The target is a Barstar (barnase inhibitor) domain-containing protein from Gammaproteobacteria.

Target sequence: MEIIVDWKKVEREEDFYNIFLIQVKAPEWHGRNLDALADSVVTGGINSIEPPYTIYSINSGSVPGYLAEFQQKVLSIFNEGVARNRGIRIVSE

Starting minibinder sequence: MLEKVVDETMEFIVEKAKERKIPIPLDHTRRKVYSILKELENKELTFDEAVLNLIRLAGSFKGGIKLNPKEIEELRKIVRKLARAVGLN

A model of the two together, with the target as the first chain:
Amino acid sequence: MEIIVDWKKVEREEDFYNIFLIQVKAPEWHGRNLDALADSVVTGGINSIEPPYTIYSINSGSVPGYLAEFQQKVLSIFNEGVARNRGIRIVSE
Amino acid sequence: MLEKVVDETMEFIVEKAKERKIPIPLDHTRRKVYSILKELENKELTFDEAVLNLIRLAGSFKGGIKLNPKEIEELRKIVRKLARAVGLN
């Protein structure tokens, strides 16, 4: 599965969650917060997003300055998922 | 010991969800709790990693359970029972 995160389309945190959760067909109860992202990406297991998958993080430099910290937290979670050897890959451009 | 700690962890999460009026998917949550604690039992996670994953699970629902420091300490005490049973500290 390929998941595309285009940071040019992210003007608010909500935009990121819309982009990500739609692609993974998240269940209705899935939170729109970093804990929920980490549960799906790092902990994994019984959820709507099963490895293997590749996250394409494109246009990362295009994020507004007020979202830079949020973006770093998201990317940190993605990198933690990769480090846990859960069959997750990230490609940054 | 595993089943006992799974039950206690579920009771804890359900209680915190009720306090905050957050509906949670009980069967899914229990299976995630079991999976996390099984990994701890198998020493595939450290004690701190298991607690972190449970905190993230609690926060992962719409509304999100945000545990305060006292509640995190309560959760740690529950999980520590399993960690000690398998020789982790």

All structures here are computed rather than measured, so every effect on binding is a prediction.

Step 1 mutates binder lysine 62 to arginine, and the variant performs in silico about as well as the starting design, which remains the reference. Either residue in this loop packs against target Trp29 and forms a backbone-to-backbone hydrogen bond with it. That bond needs no particular side chain, which may explain the tolerance, although arginine brings its charge close to target Arg32.

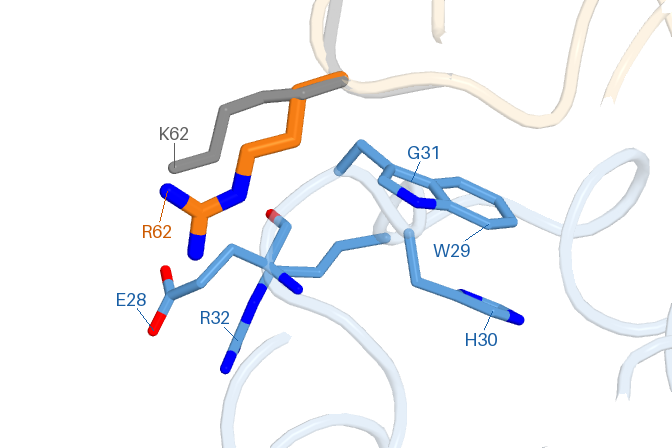
Binder lysine 62 to arginine near target Trp29 and Arg32, with the old side chain gray, the new one orange and target residues blue. Here and below, any dashes link polar atoms that lie close in one sampled model; only those that persist from model to model count as bonds in the text.

Step 2 changes binder arginine 56 to tyrosine and phenylalanine 61 to histidine, and the pair greatly underperforms the reference in silico. In the reference, binder Arg56 on helix 3 lies against target Ala38 and forms a salt bridge with target Glu80, while binder Phe61 meets target Trp29. The variant cannot be placed reliably on the target, and neither mutation can be blamed alone.

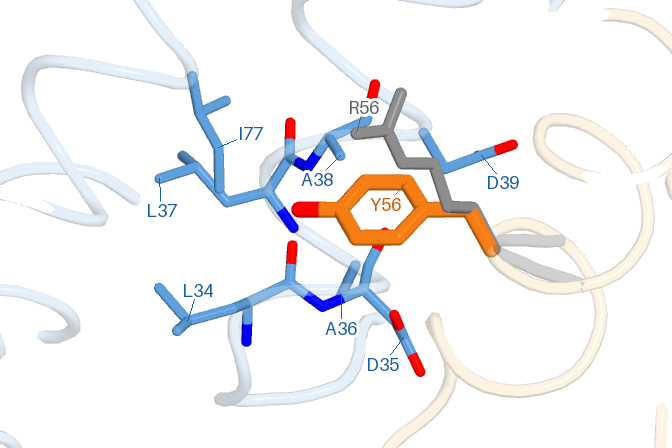
Binder arginine 56 to tyrosine, overlaid on the reference pose, near target Asp35, Ala38 and Asp39.

In step 3, binder arginine 56 to lysine alone underperforms by a wide margin in silico. The charge is preserved, yet no dependable binding pose emerges. Arginine's longer reach and flat guanidinium group probably serve target Glu80 and Ala38 in a way lysine cannot.

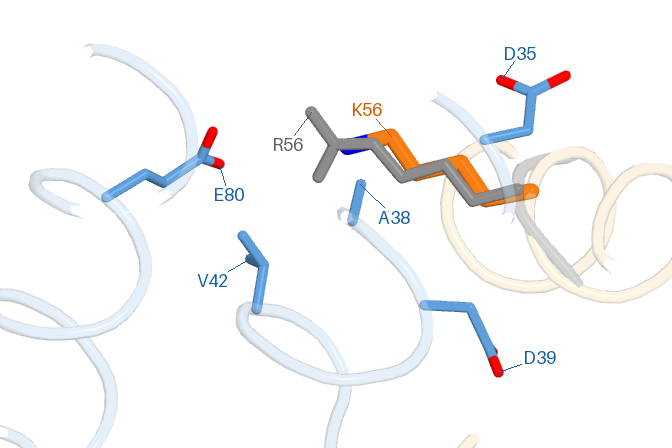
Binder arginine 56 to lysine beside target Ala38 and Glu80.

Step 4, binder lysine 66 to serine, underperforms in silico. Neither residue holds a steady contact from this loop position, so the contacts do not explain the result. Losing a positive charge near target Asp35 is one possible cause.

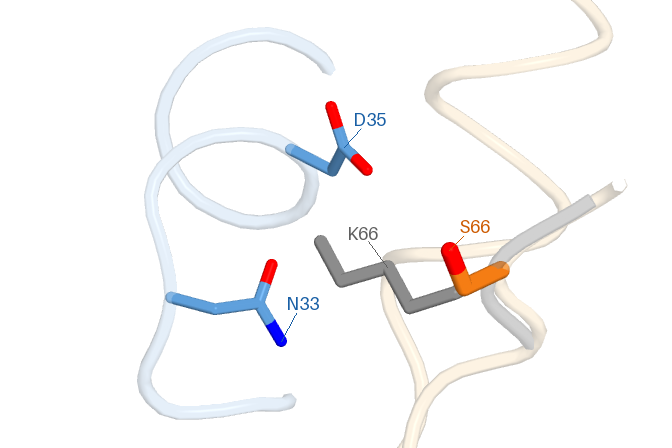
Binder lysine 66 to serine, with target Asn33 and Asp35.

Step 5 combines binder leucine 57 to arginine with phenylalanine 61 to lysine and underperforms severely in silico. Binder Leu57 on helix 3 only grazes target Asp39 in the reference, and binder Phe61 rests against target Trp29. Replacing both hydrophobic side chains with charged ones may disrupt local packing, but the variant's pose is too uncertain to tell.

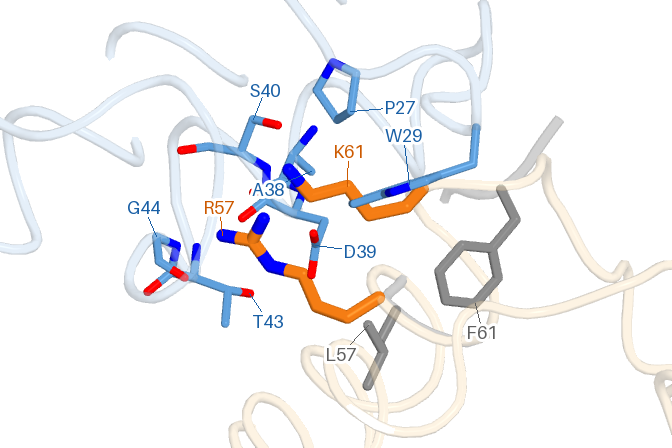
Binder leucine 57 to arginine and phenylalanine 61 to lysine, overlaid on the reference pose, near target Trp29 and Asp39.

In step 6, binder lysine 32 to tyrosine accompanies phenylalanine 61 to histidine, and the variant heavily underperforms in silico. Binder Lys32 on helix 2 ordinarily forms a salt bridge with target Asp39 and a hydrogen bond to the backbone of target Gly44. Tyrosine cannot supply that charge, a plausible cost, though the mutations are not separated and no trustworthy complex results.

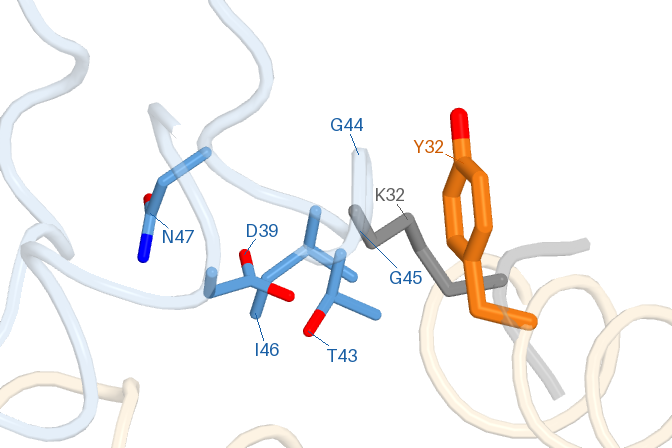
Binder lysine 32 to tyrosine near target Asp39 and Gly44.

Step 7 changes binder methionine 10 to serine and serine 60 to alanine. This design outperforms the reference in silico and replaces it, carrying both mutations forward. Binder position 10, on helix 1, has no steady target contact before or after. Binder Ala60, like the serine, sits against target Ala36 and Asp39 and shares a backbone hydrogen bond with target Gly31, while binder Arg56 gains packing against target Asp35. Alanine's preference for helices may steady helix 3, but either mutation could account for the gain.

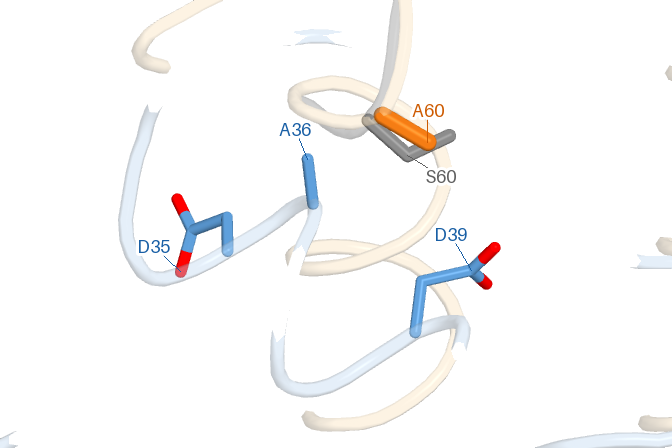
Binder serine 60 to alanine beside target Asp35, Ala36 and Asp39.

Step 8 pairs binder leucine 57 to arginine with lysine 66 to histidine, and it greatly underperforms the new reference in silico. In that reference, binder Lys66 forms a salt bridge with target Asp35, which a mostly neutral histidine would struggle to keep. Binder Arg57 might seem a match for nearby target Asp39, yet both variants containing it lack a reliable pose. Each has a second mutation, so the cause remains open.

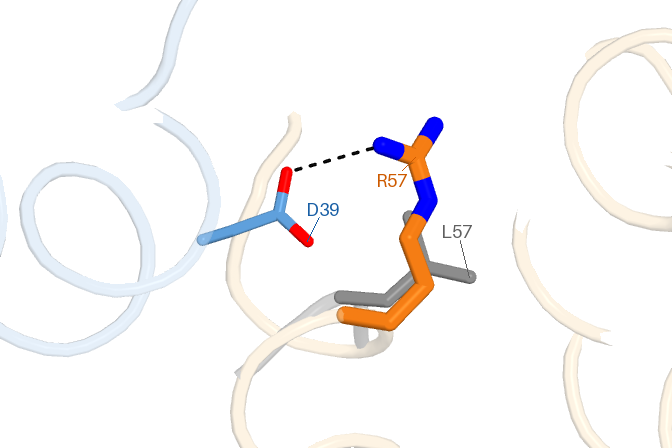
Binder leucine 57 to arginine, with target Asp39.

With binder proline 25 to alanine and histidine 28 to serine, step 9 underperforms sharply in silico. The loop proline's packing against target Trp29 disappears. Binder His28 on helix 2 lies against target Trp29 and Ile46 and hydrogen bonds to target Asn47, whereas serine merely brushes the tryptophan. Binder Asn53 also loses its hold on target Thr43, suggesting that the smaller side chains disturb the interface beyond their own patch.

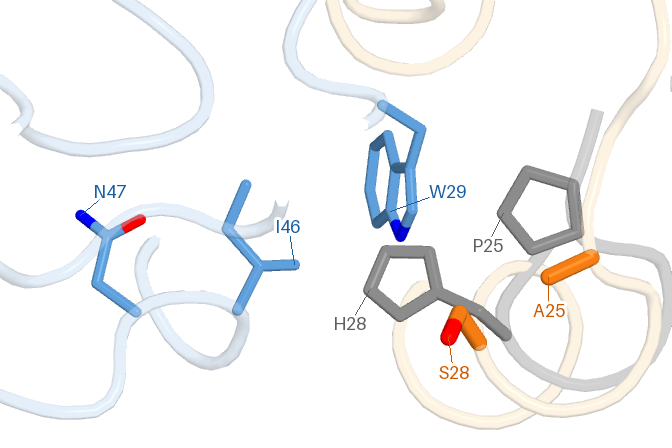
Binder histidine 28 to serine and proline 25 to alanine near target Trp29, Ile46 and Asn47.

Step 10 mutates binder asparagine 53 to tyrosine, which outperforms in silico and gives a new reference. The asparagine on helix 3 packs against target Thr43 and hydrogen bonds to it. Tyrosine gives up that bond but spreads across target Val42, Thr43 and Arg84. The gain belongs to this single mutation, and broader packing by the aromatic ring is the likely reason.

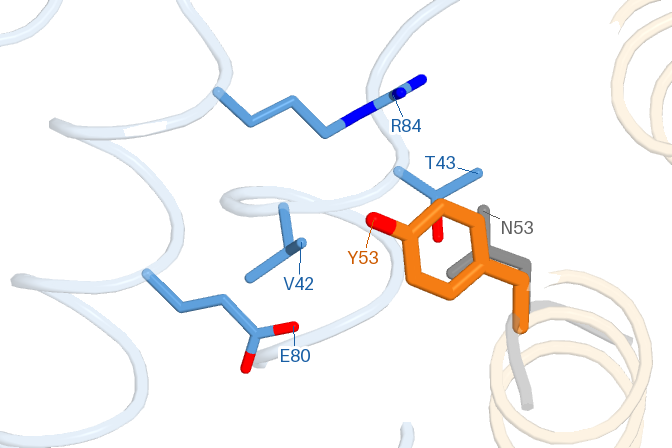
Binder asparagine 53 to tyrosine among target Val42, Thr43 and Arg84.

Step 11 tries binder lysine 62 to arginine in this new background, and it is about level with the reference in silico. The backbone hydrogen bond and packing with target Trp29 again persist, and lysine is retained.

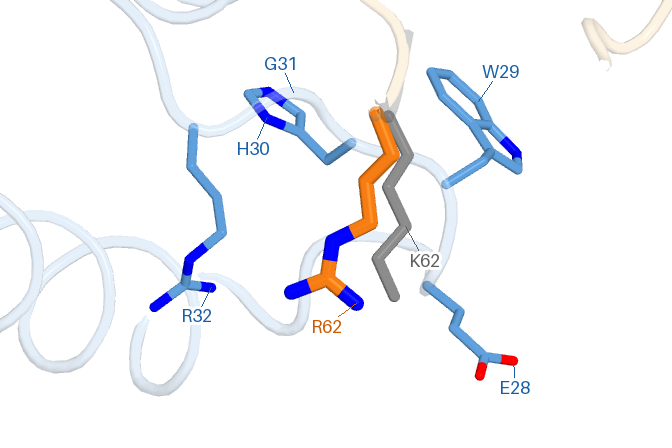
Binder lysine 62 to arginine beside target Glu28, Trp29 and His30.

In step 12, binder tyrosine 53 to phenylalanine comes with phenylalanine 61 to histidine. The pair outperforms in silico, and both mutations enter the reference. Binder Phe53 still covers target Val42, Thr43 and Arg84, so the hydroxyl appears dispensable. Binder His61 keeps a ring against target Trp29, while binder Ala60 loses its packing with target Ala36. These contacts neither explain the gain nor assign it to one mutation. However, the tolerance of histidine here suggests that the losses in steps 2 and 6 owe more to replacing binder Arg56 and Lys32.

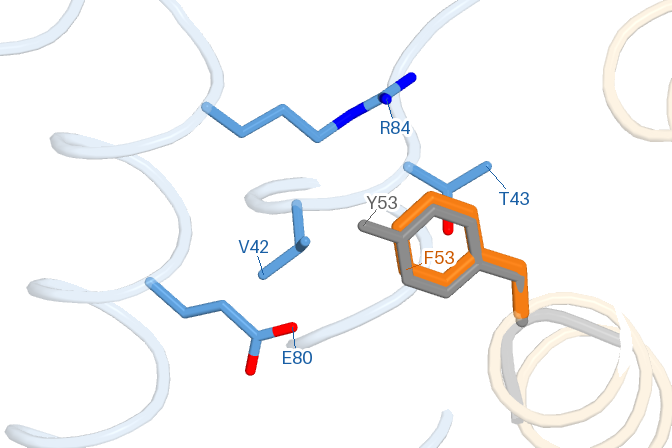
Binder tyrosine 53 to phenylalanine, with target Val42, Thr43 and Arg84.

Step 13, binder glutamate 39 to aspartate plus leucine 57 to phenylalanine, underperforms by a large margin in silico. Binder Glu39 on helix 2 forms a salt bridge with target Arg84 that the shorter aspartate does not keep. Binder Phe57, like leucine, only skims target Asp39, adding bulk without new contact. Binder Glu49 picks up a salt bridge to target Arg84 and binder Ala60 regains target Ala36, evidently without compensating. Lost reach, added bulk or both could be responsible.

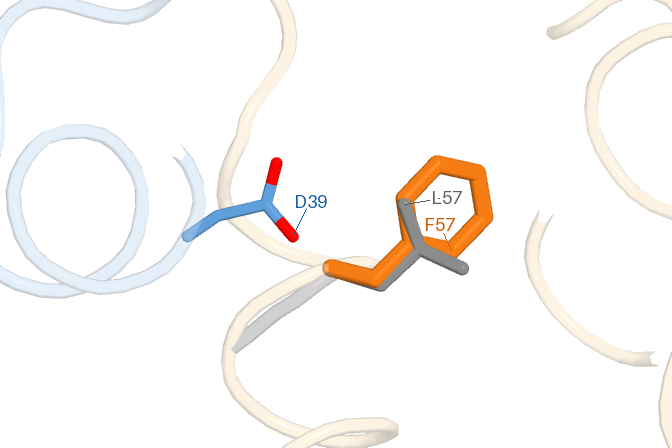
Binder leucine 57 to phenylalanine near target Asp39.

Step 14 changes binder lysine 32 to alanine and glutamate 39 to glutamine, and the result greatly underperforms in silico. Binder Ala32 touches target Ile46 but forfeits the bonds to target Asp39 and Gly44, and binder Arg31 loses contact with that isoleucine. Binder Gln39 trades its salt bridge for hydrogen bonds to target Arg84 and the backbone of target Thr43. Neutral contacts seem a poor substitute for the charge pairs, although the separate costs are unknown.

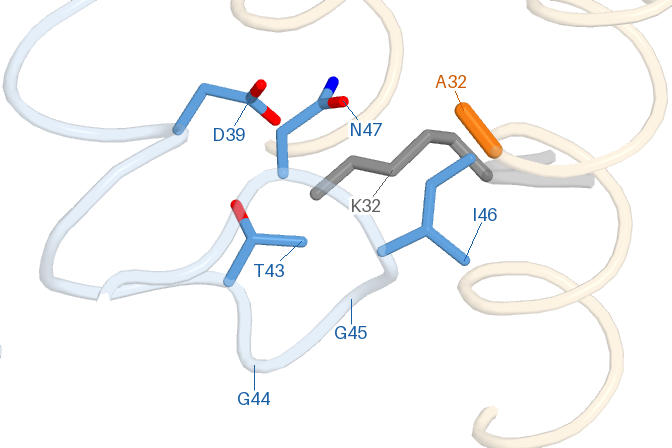
Binder lysine 32 to alanine among target Asp39, Gly44 and Ile46.

In step 15, binder leucine 45 to glutamine and arginine 56 to tyrosine together underperform severely in silico. Either residue at binder loop position 45 hardly reaches target Arg84. Binder Tyr56 lies against target Ala38, Asp39 and Val42, and binder Lys32 gains packing with target Thr43, but the salt bridge to target Glu80 is gone. Taken with steps 2 and 3, this suggests that position 56 needs arginine's charge and shape together.

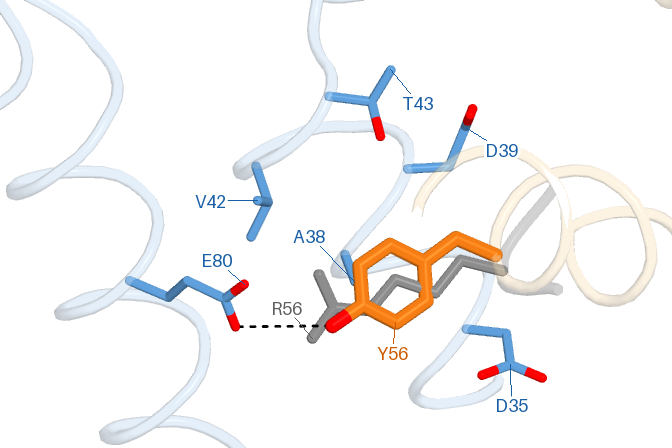
Binder arginine 56 to tyrosine, with target Ala38, Asp39, Val42 and Glu80.

Step 16 joins binder isoleucine 36 to tyrosine with histidine 61 to serine, and it heavily underperforms in silico. Binder Tyr36 on helix 2 keeps the packing against target Thr43 and adds a hydrogen bond to it. Binder Lys32 also bonds to that threonine, and binder Pro25 gains contact with target Trp29. Binder Ser61, however, makes only glancing contact with target Trp29, His30, Gly31 and Asn33. Losing the ring may outweigh the new contacts, though the bulky tyrosine could also be costly.

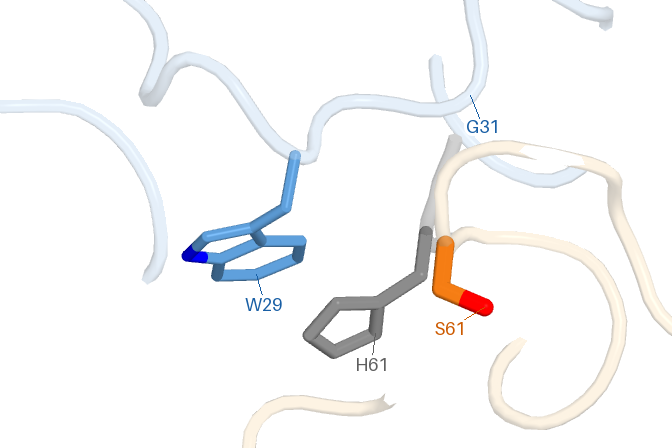
Binder histidine 61 to serine near target Trp29 and Gly31.

The best design overall is the reference from step 12, which far outperforms the starting binder in silico. Its net mutations are methionine 10 to serine, asparagine 53 to phenylalanine, serine 60 to alanine and phenylalanine 61 to histidine, and its interface is predicted with confidence.

Final sequence: MLEKVVDETSEFIVEKAKERKIPIPLDHTRRKVYSILKELENKELTFDEAVLFLIRLAGAHKGGIKLNPKEIEELRKIVRKLARAVGLN

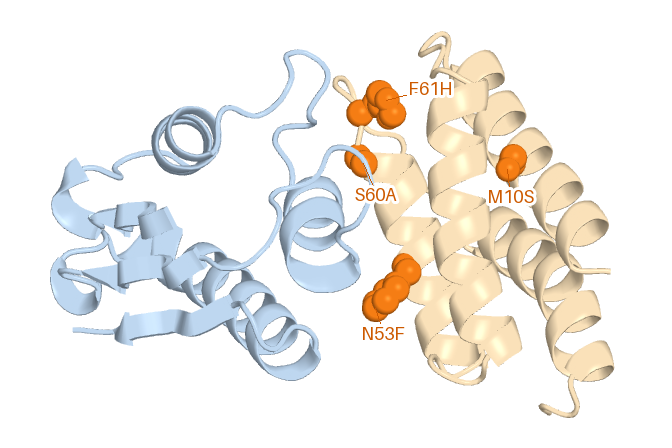
The final complex, with the target pale blue, the binder pale orange and side chains that differ from the start as orange spheres.

For this target, the predictions favor a binder that meets the acidic surface with well-placed positive charges: binder Arg56 for target Glu80, binder Lys32 for target Asp39 and binder Lys66 for target Asp35. Binder Glu39 supplies the opposite charge for target Arg84. The evidence is firmest for Arg56, where even lysine carries a large predicted cost.

The predictions also favor an aromatic ring at binder position 53, spanning target Val42, Thr43 and Arg84, and rings at binder positions 28 and 61 against target Trp29. Binder Arg31 and Ile36 add packing against target Ile46 and Thr43, respectively. The backbone of binder Gly59, Ala60 and Lys62 bonds to the target loop at Asn33, Gly31 and Trp29, with a small side chain at position 60 and either lysine or arginine at 62.

The changes to avoid, judging mostly from paired mutations, are removing the salt-bridging charges, shortening binder Glu39, shrinking the residues around target Trp29 and putting arginine or phenylalanine in place of binder Leu57. Where such variants gain contacts elsewhere, those contacts do not restore predicted binding.